# Single-residue replacements in a minibinder against steroid Delta-isomerase

The target is a bacterial steroid Delta-isomerase.

Target sequence: MTERSVSLGDTPASPPTHAQMRATLQAYVDRINAGDRDGVLTLFAPDAIIEDPLGSPPKSGEEIAAWFSDTVAFKTRIQPVAPIRGSHANAAALVFDVTFQPPEGPRLLIRSLDVCTFDAQGRITSLKAYWGPDDLEPAID

Starting binder sequence: MSREEELRRREDEFARRVRERAERGESVRINVSTFPTDNDDPDAEYVDVPAEELKKYIRPDGPDLDLIWLQAILAAKERRR

Computed backbone of the complex, before any changes:
């Protein structure tokens, strides 16, 4: 009995690779630092949410676009302070200091950890930022 | 009502309160330790943000609650130093 058959790849949508998740978070850093709002927005899935800080009302849709318009207007700078962390699932984390200039008052610093989940195309489906009151300071520079 | 719907409703109520009190020259008490929209938690730390500070962050489409909250947190930290 001959049984040589070609096995067709039955691939439901693959989870994102570690390389895709790292590339997305690196692009997030680079595009924020470049003031590229539209480029940042392309990194997010259409139904993504942002919870920044964790515990605040989540933002979605046009609220995310407005969030990143403010990000650019405030001259935001992200400095990673550790390598991007992967996982054995569809999540990765970015650990960073961020500085920004509100319309009033001093330039500010937040020490933050963003935990993100991703879809099969490597787009962000959720971003949850971890920082508390002790992580907020006036920026030095 | 979902968690998300409740949080948005509380945010809308908070925004209205901020606008009304700022217009009357009154301060707003802001929770700086748990949730900025929660003003009934007896264990939280609070800061009164004066109307002149609130007005700096009121846009035509409403107050910028995030920036108001950041200002309140900074005021609490300065008070402790």
């Amino acid at each position: 009995m001959t049984e040589r058959s070609v096995s067709l790849g039955d691939t439901p949508a693959s989870p994102p690779t570690h390389a895709q998740m790292r590339a997305t978070l690196q692009a997030y850093v680079d595009r924020i630092n470049a003031g590229d709002r539209d480029g940042v927005l392309t990194l997010f899935a259409p139904d993504a949410i942002i919870e920044d800080p964790l515990g605040s009302p989540p933002k979605s849709g046009e609220e995310i676009a407005a969030w990143f318009s403010d990000t650019v207007a405030f001259k935001t700078r992200i400095q990673p302070v550790a390598p991007i962390r992967g996982s054995h699932a569809n999540a990765a984390a970015l650990v960073f200091d961020v500085t920004f200039q509100p319309p009033e008052g001093p330039r500010l610093l937040i020490r933050s950890l963003d935990v993100c989940t991703f879809d099969a195309q490597g787009r962000i489906t959720s971003l949850k930022a971890y920082w508390g009151p002790d992580d907020l300071e006036p920026a030095i520079d | 009502m979902s968690r998300e719907e409740e949080l948005r409703r509380r945010e809308d109520e908070f925004a209205r309160r901020v606008r009304e009190r700022a217009e009357r020259g009154e301060s707003v008490r802001i929770n700086v330790s748990t949730f900025p929209t929660d003003n009934d938690d007896p264990d939280a730390e609070y800061v009164d943000v004066p109307a002149e500070e609130l007005k700096k962050y009121i846009r035509p489409d409403g107050p910028d609650l995030d920036l108001i909250w950041l200002q309140a947190i900074l005021a609490a930290k300065e008070r402790r130093r």

All structures and binding outcomes described here come from computation rather than experiment.

(1) The predicted binding verdict on E4D, in the binder's first helix, is no appreciable change. E4 rests against P58 of the target, and the shorter D4 does the same. The contact seems indifferent to the loss of a methylene group, and the starting sequence remains the working design.

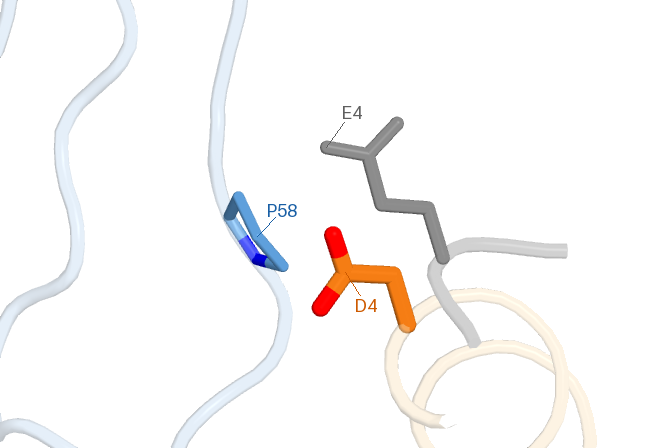
Binder replacement E4D beside target P58, with the old side chain in gray, the new one in orange and the target in blue. In every panel, a dashed line is a polar contact in that particular model; the description keeps to bonds found in a majority of the models.

(2) In the R59K mutant, predicted recognition of the target is about equal to that of the working design. R59, in a binder loop, forms a salt bridge with target D70, whereas the lysine keeps the positive charge but finds no lasting partner. The bridge therefore appears to contribute little, and R59 is retained.

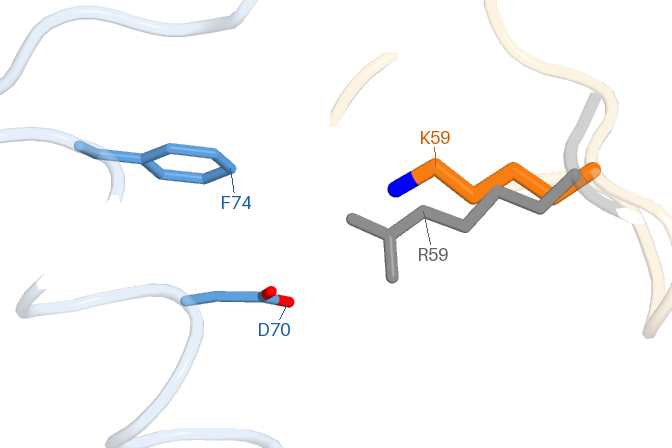
Binder replacement R59K with target D70 and F74.

(3) The F35D replacement is expected to leave the binder less able to bind the target. F35 lies in a binder loop against target G55, and with aspartate there the complex cannot be modelled with confidence. A small charged group is probably a poor substitute for an aromatic ring lying on the target's backbone. The working design keeps F35.

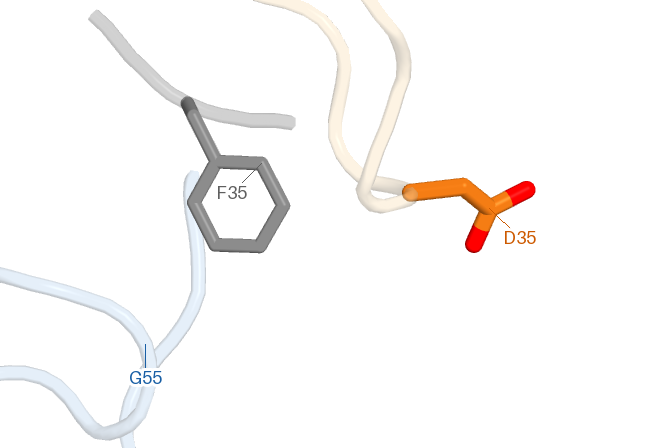
Binder replacement F35D, superimposed on the earlier design's pose, with target G55.

(4) For R3A, in the first helix, computed binding holds steady. Neither arginine nor alanine makes a persistent contact with the target. Elsewhere, binder W69 gains packing against target W131, while binder K77 loses its hydrogen bond to the backbone of target L136. These shifts may offset each other or simply be minor, and the replacement is not adopted.

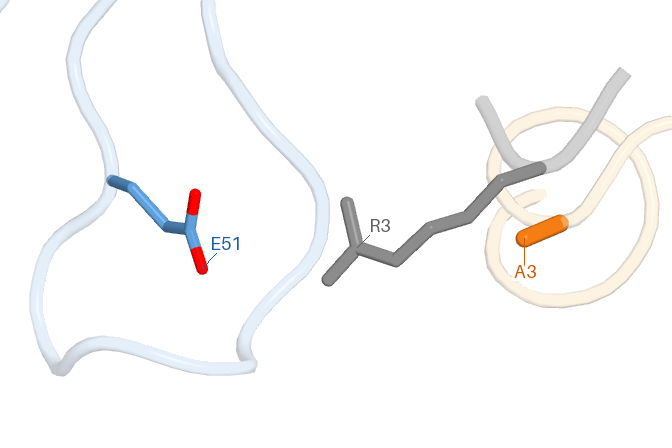
Binder replacement R3A with target E51.

(5) In the L74P mutant, predicted recognition is far poorer than in the working design. L74, in the binder's third helix, sits against a nonpolar patch formed by target L108, L136 and P138, and the mutant has no reliable placement on the target. Proline lacks both the reach of leucine and the amide hydrogen that a helix needs, so it probably disturbs the packing and the helix together. L74 stays.

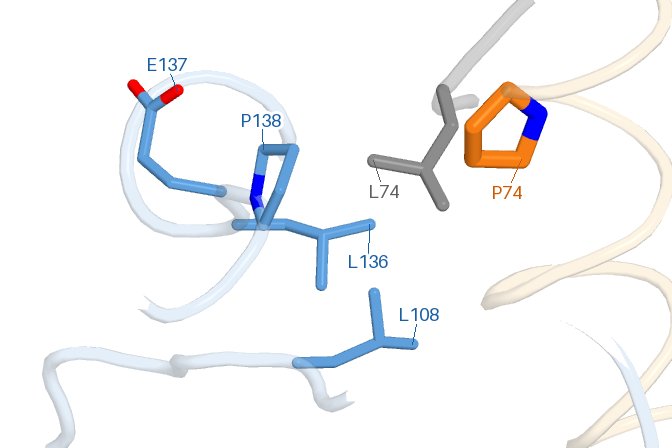
Binder replacement L74P, superimposed on the earlier design's pose, with target L108, L136, E137 and P138.

(6) K77Y is predicted to leave the binder much less able to bind. K77, in the third helix, donates hydrogen bonds to the backbone of target P133 and L136 and forms a salt bridge with target E137. The tyrosine mutant yields no dependable model of the complex. A bulky, neutral ring presumably cannot stand in for a flexible chain ending in an ammonium group, and the lysine is kept.

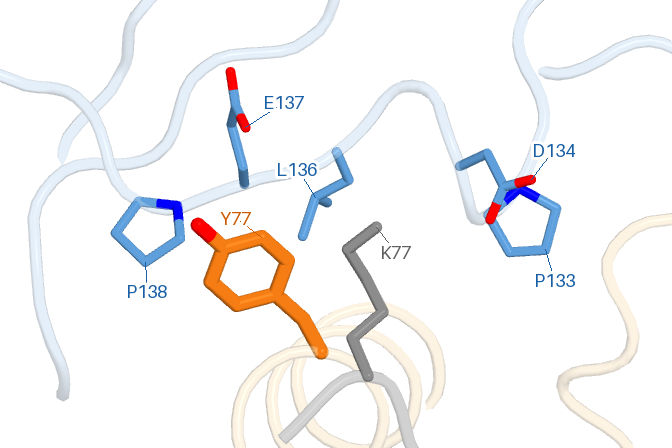
Binder replacement K77Y with target P133, D134, L136, E137 and P138.

(7) With R17E, in the first helix, the computed verdict is improved binding. Neither residue has a stable contact with the target. Binder W69 gains packing against target W131, and binder D66 loses its salt bridge with target K59. The same W69 contact appears with R3A to no benefit, so the contacts do not readily explain the gain. R17E enters the working design.

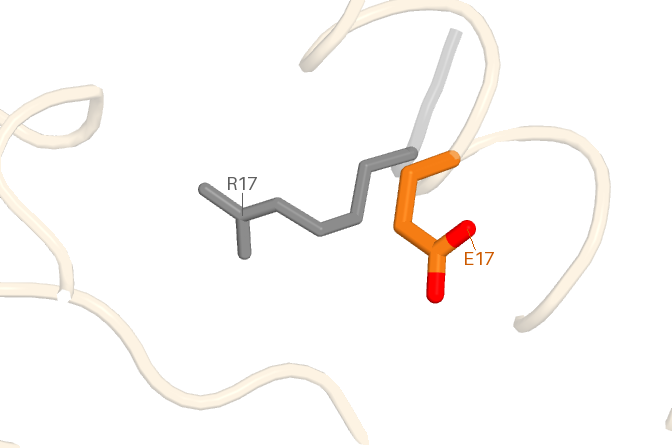
Binder replacement R17E, with no target residue near enough to be drawn.

(8) In the D66F mutant, modelled recognition is improved over the working design. D66, in the third helix, now only grazes target K59 and W67, whereas F66 packs against target W67 and W131. Exchanging an underused carboxylate for a ring that meets these tryptophans plausibly buries more nonpolar surface. D66F is carried forward alongside R17E.

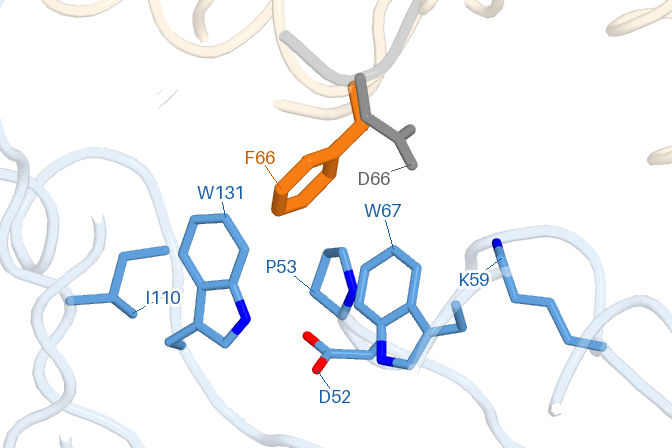
Binder replacement D66F with target D52, P53, K59, W67, I110 and W131.

(9) The K77E replacement is expected to weaken binding. The lysine's hydrogen bonds to the backbone of target P133 and L136 disappear, as does its salt bridge with target E137, and E77 lies close to the likewise negative D134 of the target. Loss of a hydrogen bond donor and charge repulsion probably both contribute. The mutant is set aside.

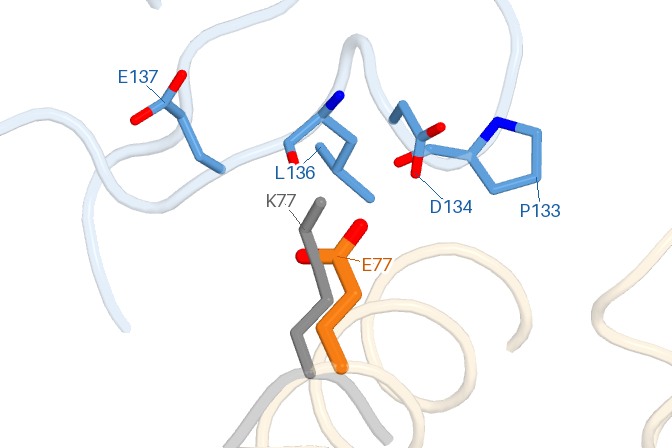
Binder replacement K77E with target P133, D134, L136 and E137.

(10) For Y57N, in the second helix, predicted binding is essentially unchanged. Y57 leans on target E104 and forms a hydrogen bond with its backbone, while the smaller asparagine maintains neither interaction. This contact with a target loop thus seems dispensable, although Y57 remains in the working design.

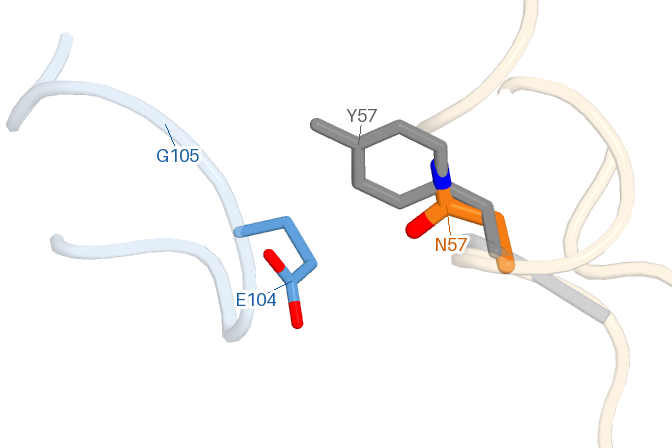
Binder replacement Y57N with target E104 and G105.

(11) In the E4D mutant, now on the R17E/D66F background, computed recognition roughly matches that of the working design. Both acidic side chains again lie against target P58, which suggests that the intervening replacements have not made this site more sensitive to side chain length. E4 is retained.

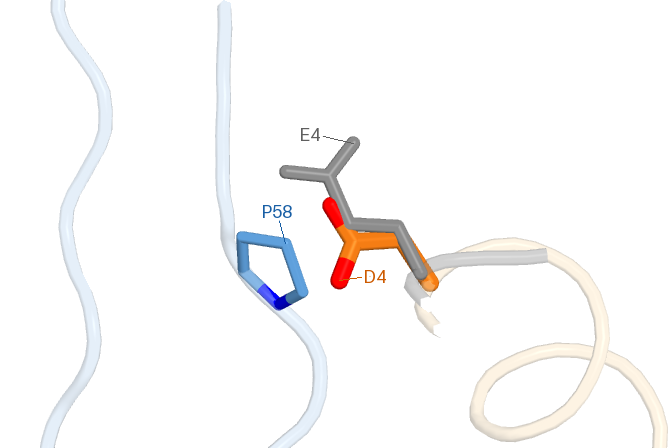
Binder replacement E4D with target P58.

(12) I73F, in the third helix, is predicted to leave the binder less able to bind. Phenylalanine meets target P133 and L136, as isoleucine does, but other contacts shift. Binder Y57 loses its packing and hydrogen bond with target E104, and binder F66 parts from target W67. Binder R3 gains a salt bridge with target E51 and binder P36 meets target S56, while binder E53 approaches the like charge of target E104. The larger ring may fit only by displacing the binder, and I73 is kept.

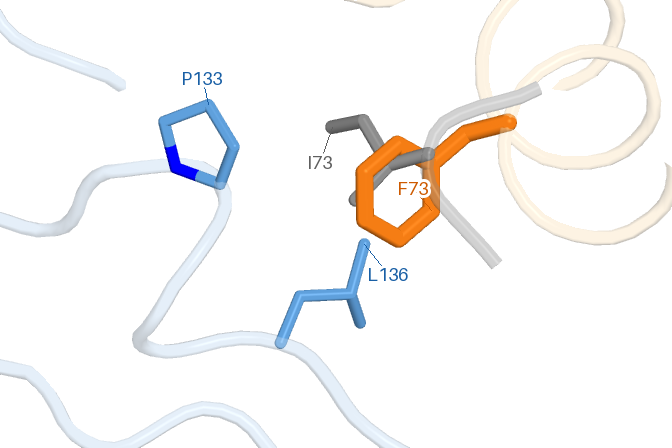
Binder replacement I73F with target P133 and L136.

(13) The computed verdict on F35P is worsened binding. In the working design, F35 now reaches from its loop to target P53 and S56, whereas proline contacts only target G55. Taken with F35D, this suggests that the site benefits from a large nonpolar side chain, although proline may also constrain the loop unfavorably. F35 stays.

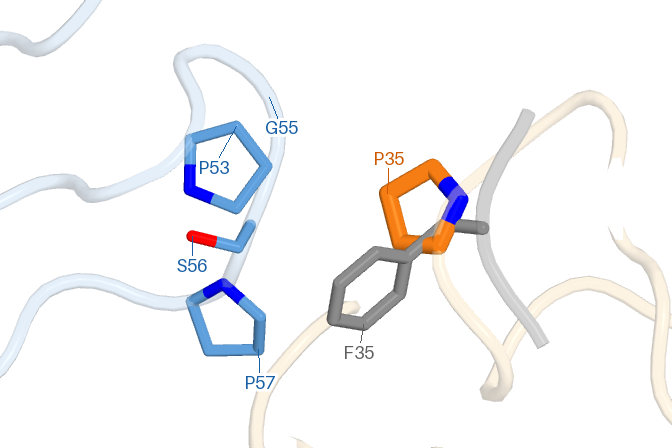
Binder replacement F35P with target P53, G55, S56 and P57.

(14) In the L67V mutant, predicted recognition is poorer than in the working design. L67, in the third helix, spans target F74, P102 and P103, and valine holds F74 and P102 but not P103. Its shorter reach is a likely cause, perhaps compounded by the lower helix propensity of a beta-branched residue. The leucine is retained.

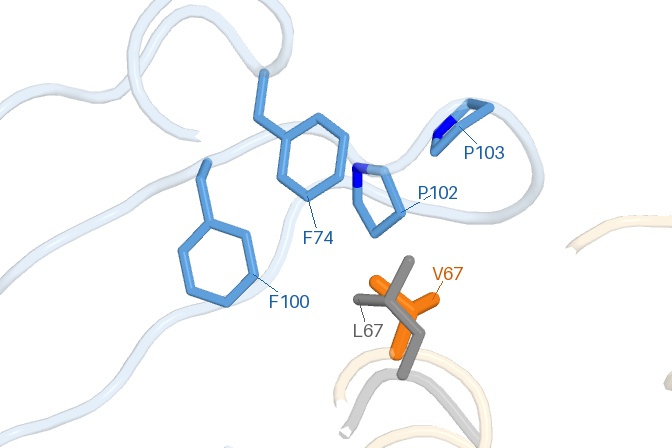
Binder replacement L67V with target F74, F100, P102 and P103.

(15) K77L is expected to leave the binder far less able to bind. In place of the lysine's hydrogen bonds and salt bridge, leucine merely brushes target L136 and E137. Binder Y57 also loses its hydrogen bond to target E104, and binder L67 and L70 lose contact with target P102 and W131, respectively. A new salt bridge from binder K56 to target E104 evidently does not compensate. As with tyrosine and glutamate, the missing ammonium group is the likely cause, and K77 remains.

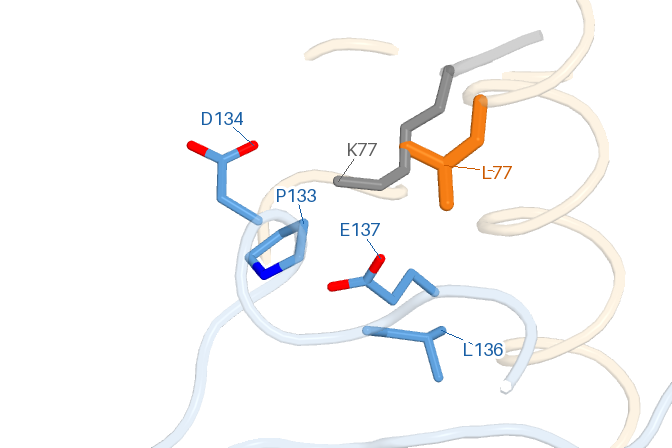
Binder replacement K77L with target P133, D134, L136 and E137.

(16) With R8K, in the first helix, modelled binding stays about level. Lysine preserves the arginine's salt bridge with target E63 but not its hydrogen bond to the backbone of target P58. That bond appears to matter little, while the value of the charge is left untested. The working design keeps R8.

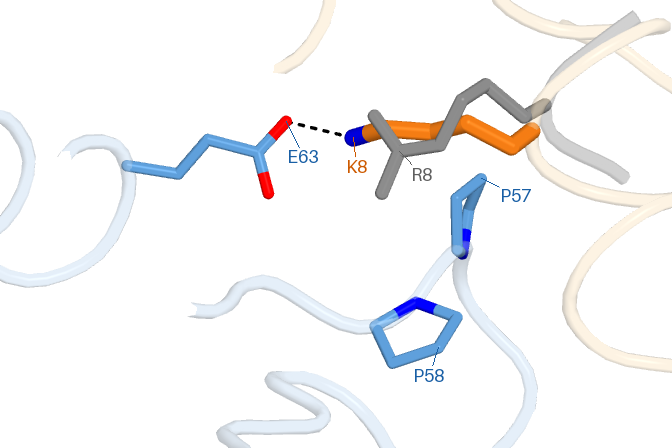
Binder replacement R8K with target P57, P58 and E63.

(17) In the T37V mutant, predicted recognition surpasses that of the working design. T37, in a binder loop, has no consistent contact with the target, whereas V37 settles against target P57. Valine is similar in shape but carries a methyl in place of the hydroxyl, which probably suits the nonpolar proline ring. T37V joins the working design.

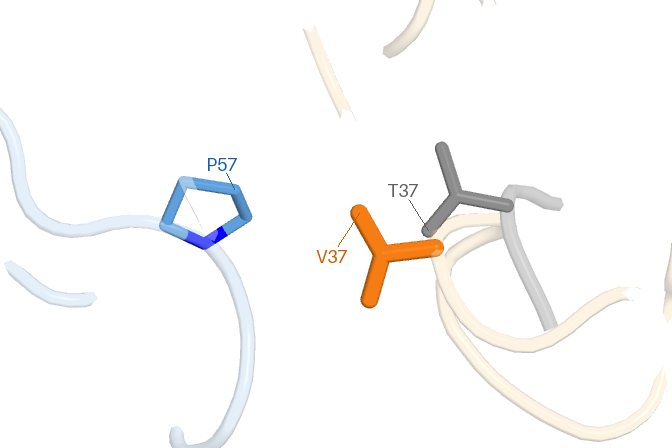
Binder replacement T37V with target P57.

(18) E4L is expected to leave the binder about as able to bind as before. Leucine rests on target P58 as glutamate does, and binder R8 gains a hydrogen bond to target S60. Since glutamate, aspartate and leucine fare alike, the position seems to have little preference between acidic and nonpolar side chains. The replacement is not adopted.

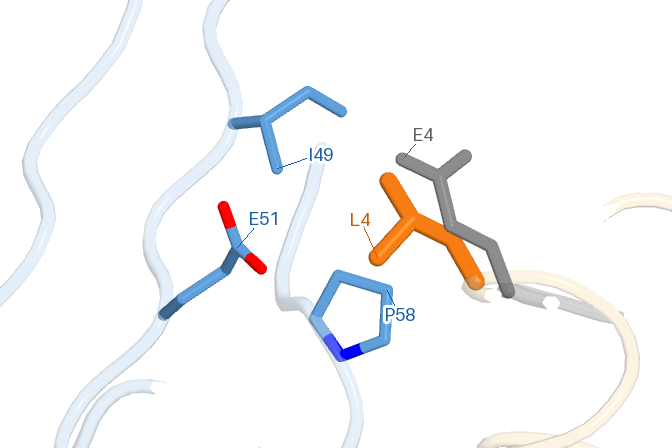
Binder replacement E4L with target I49, E51 and P58.

(19) For V32W, the predicted verdict is weaker binding. V32, in a binder loop, only skims target P133. Tryptophan packs against that proline, but binder V37 loses its contact with target P57. The bulky indole may shift the loop and so trade a useful contact for a less useful one. V32 is kept.

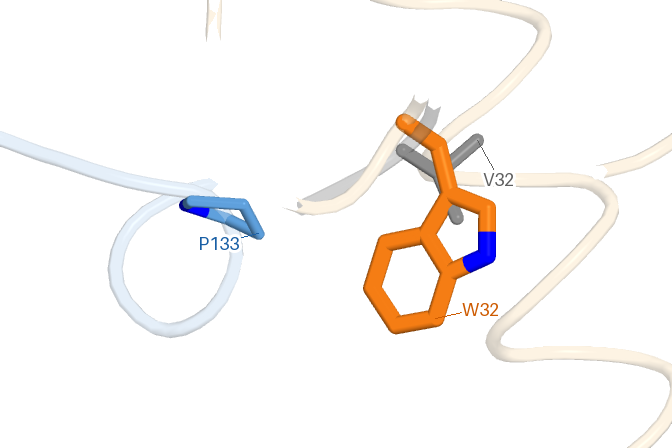
Binder replacement V32W with target P133.

The best design overall is R17E/D66F/T37V. It is predicted to bind far better than the starting design, and its interface is modelled with confidence.

Final binder sequence: MSREEELRRREDEFAREVRERAERGESVRINVSTFPVDNDDPDAEYVDVPAEELKKYIRPDGPDLFLIWLQAILAAKERRR

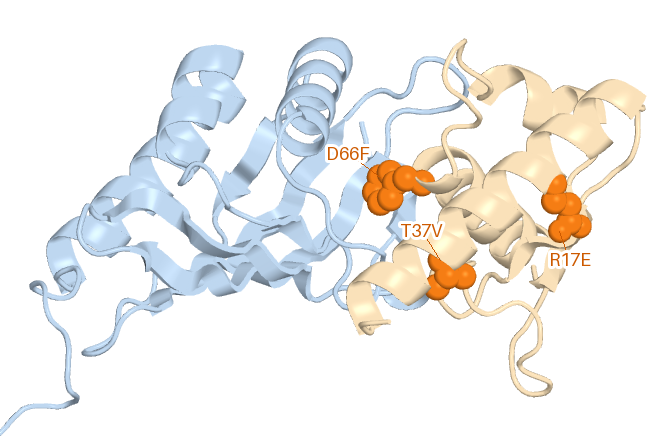
The final complex, with the target in pale blue, the binder in pale orange and the side chains that differ from the start as orange spheres.

The predictions favor a binder whose third helix presents a closely fitted nonpolar face. They prefer an aromatic ring at position 66 against target W67 and W131, leucine at 67 against target F74, P102 and P103, isoleucine at 73 against target P133 and L136, and leucine at 74 against target L108, L136 and P138. Binder W69 and L70 complete this face, although neither is varied. Near the end of the helix, lysine at 77 is favored over every alternative tried. In the final model it keeps its hydrogen bonds to the backbone of target P133 and L136 without the earlier salt bridge, which suggests that its role as a donor matters most.

A further nonpolar contact is favored at target S56 and P57, supplied by a large ring at binder position 35 and a compact valine at 37. Glutamate is preferred to arginine at binder position 17, for reasons the contacts leave open, while positions 3, 4, 8, 57 and 59 tolerate the replacements tried. The predictions argue against proline at binder positions 35 and 74, aspartate at 35, a shorter side chain at 67, bulky aromatic rings at 32 and 73, and removal of the ammonium group at 77.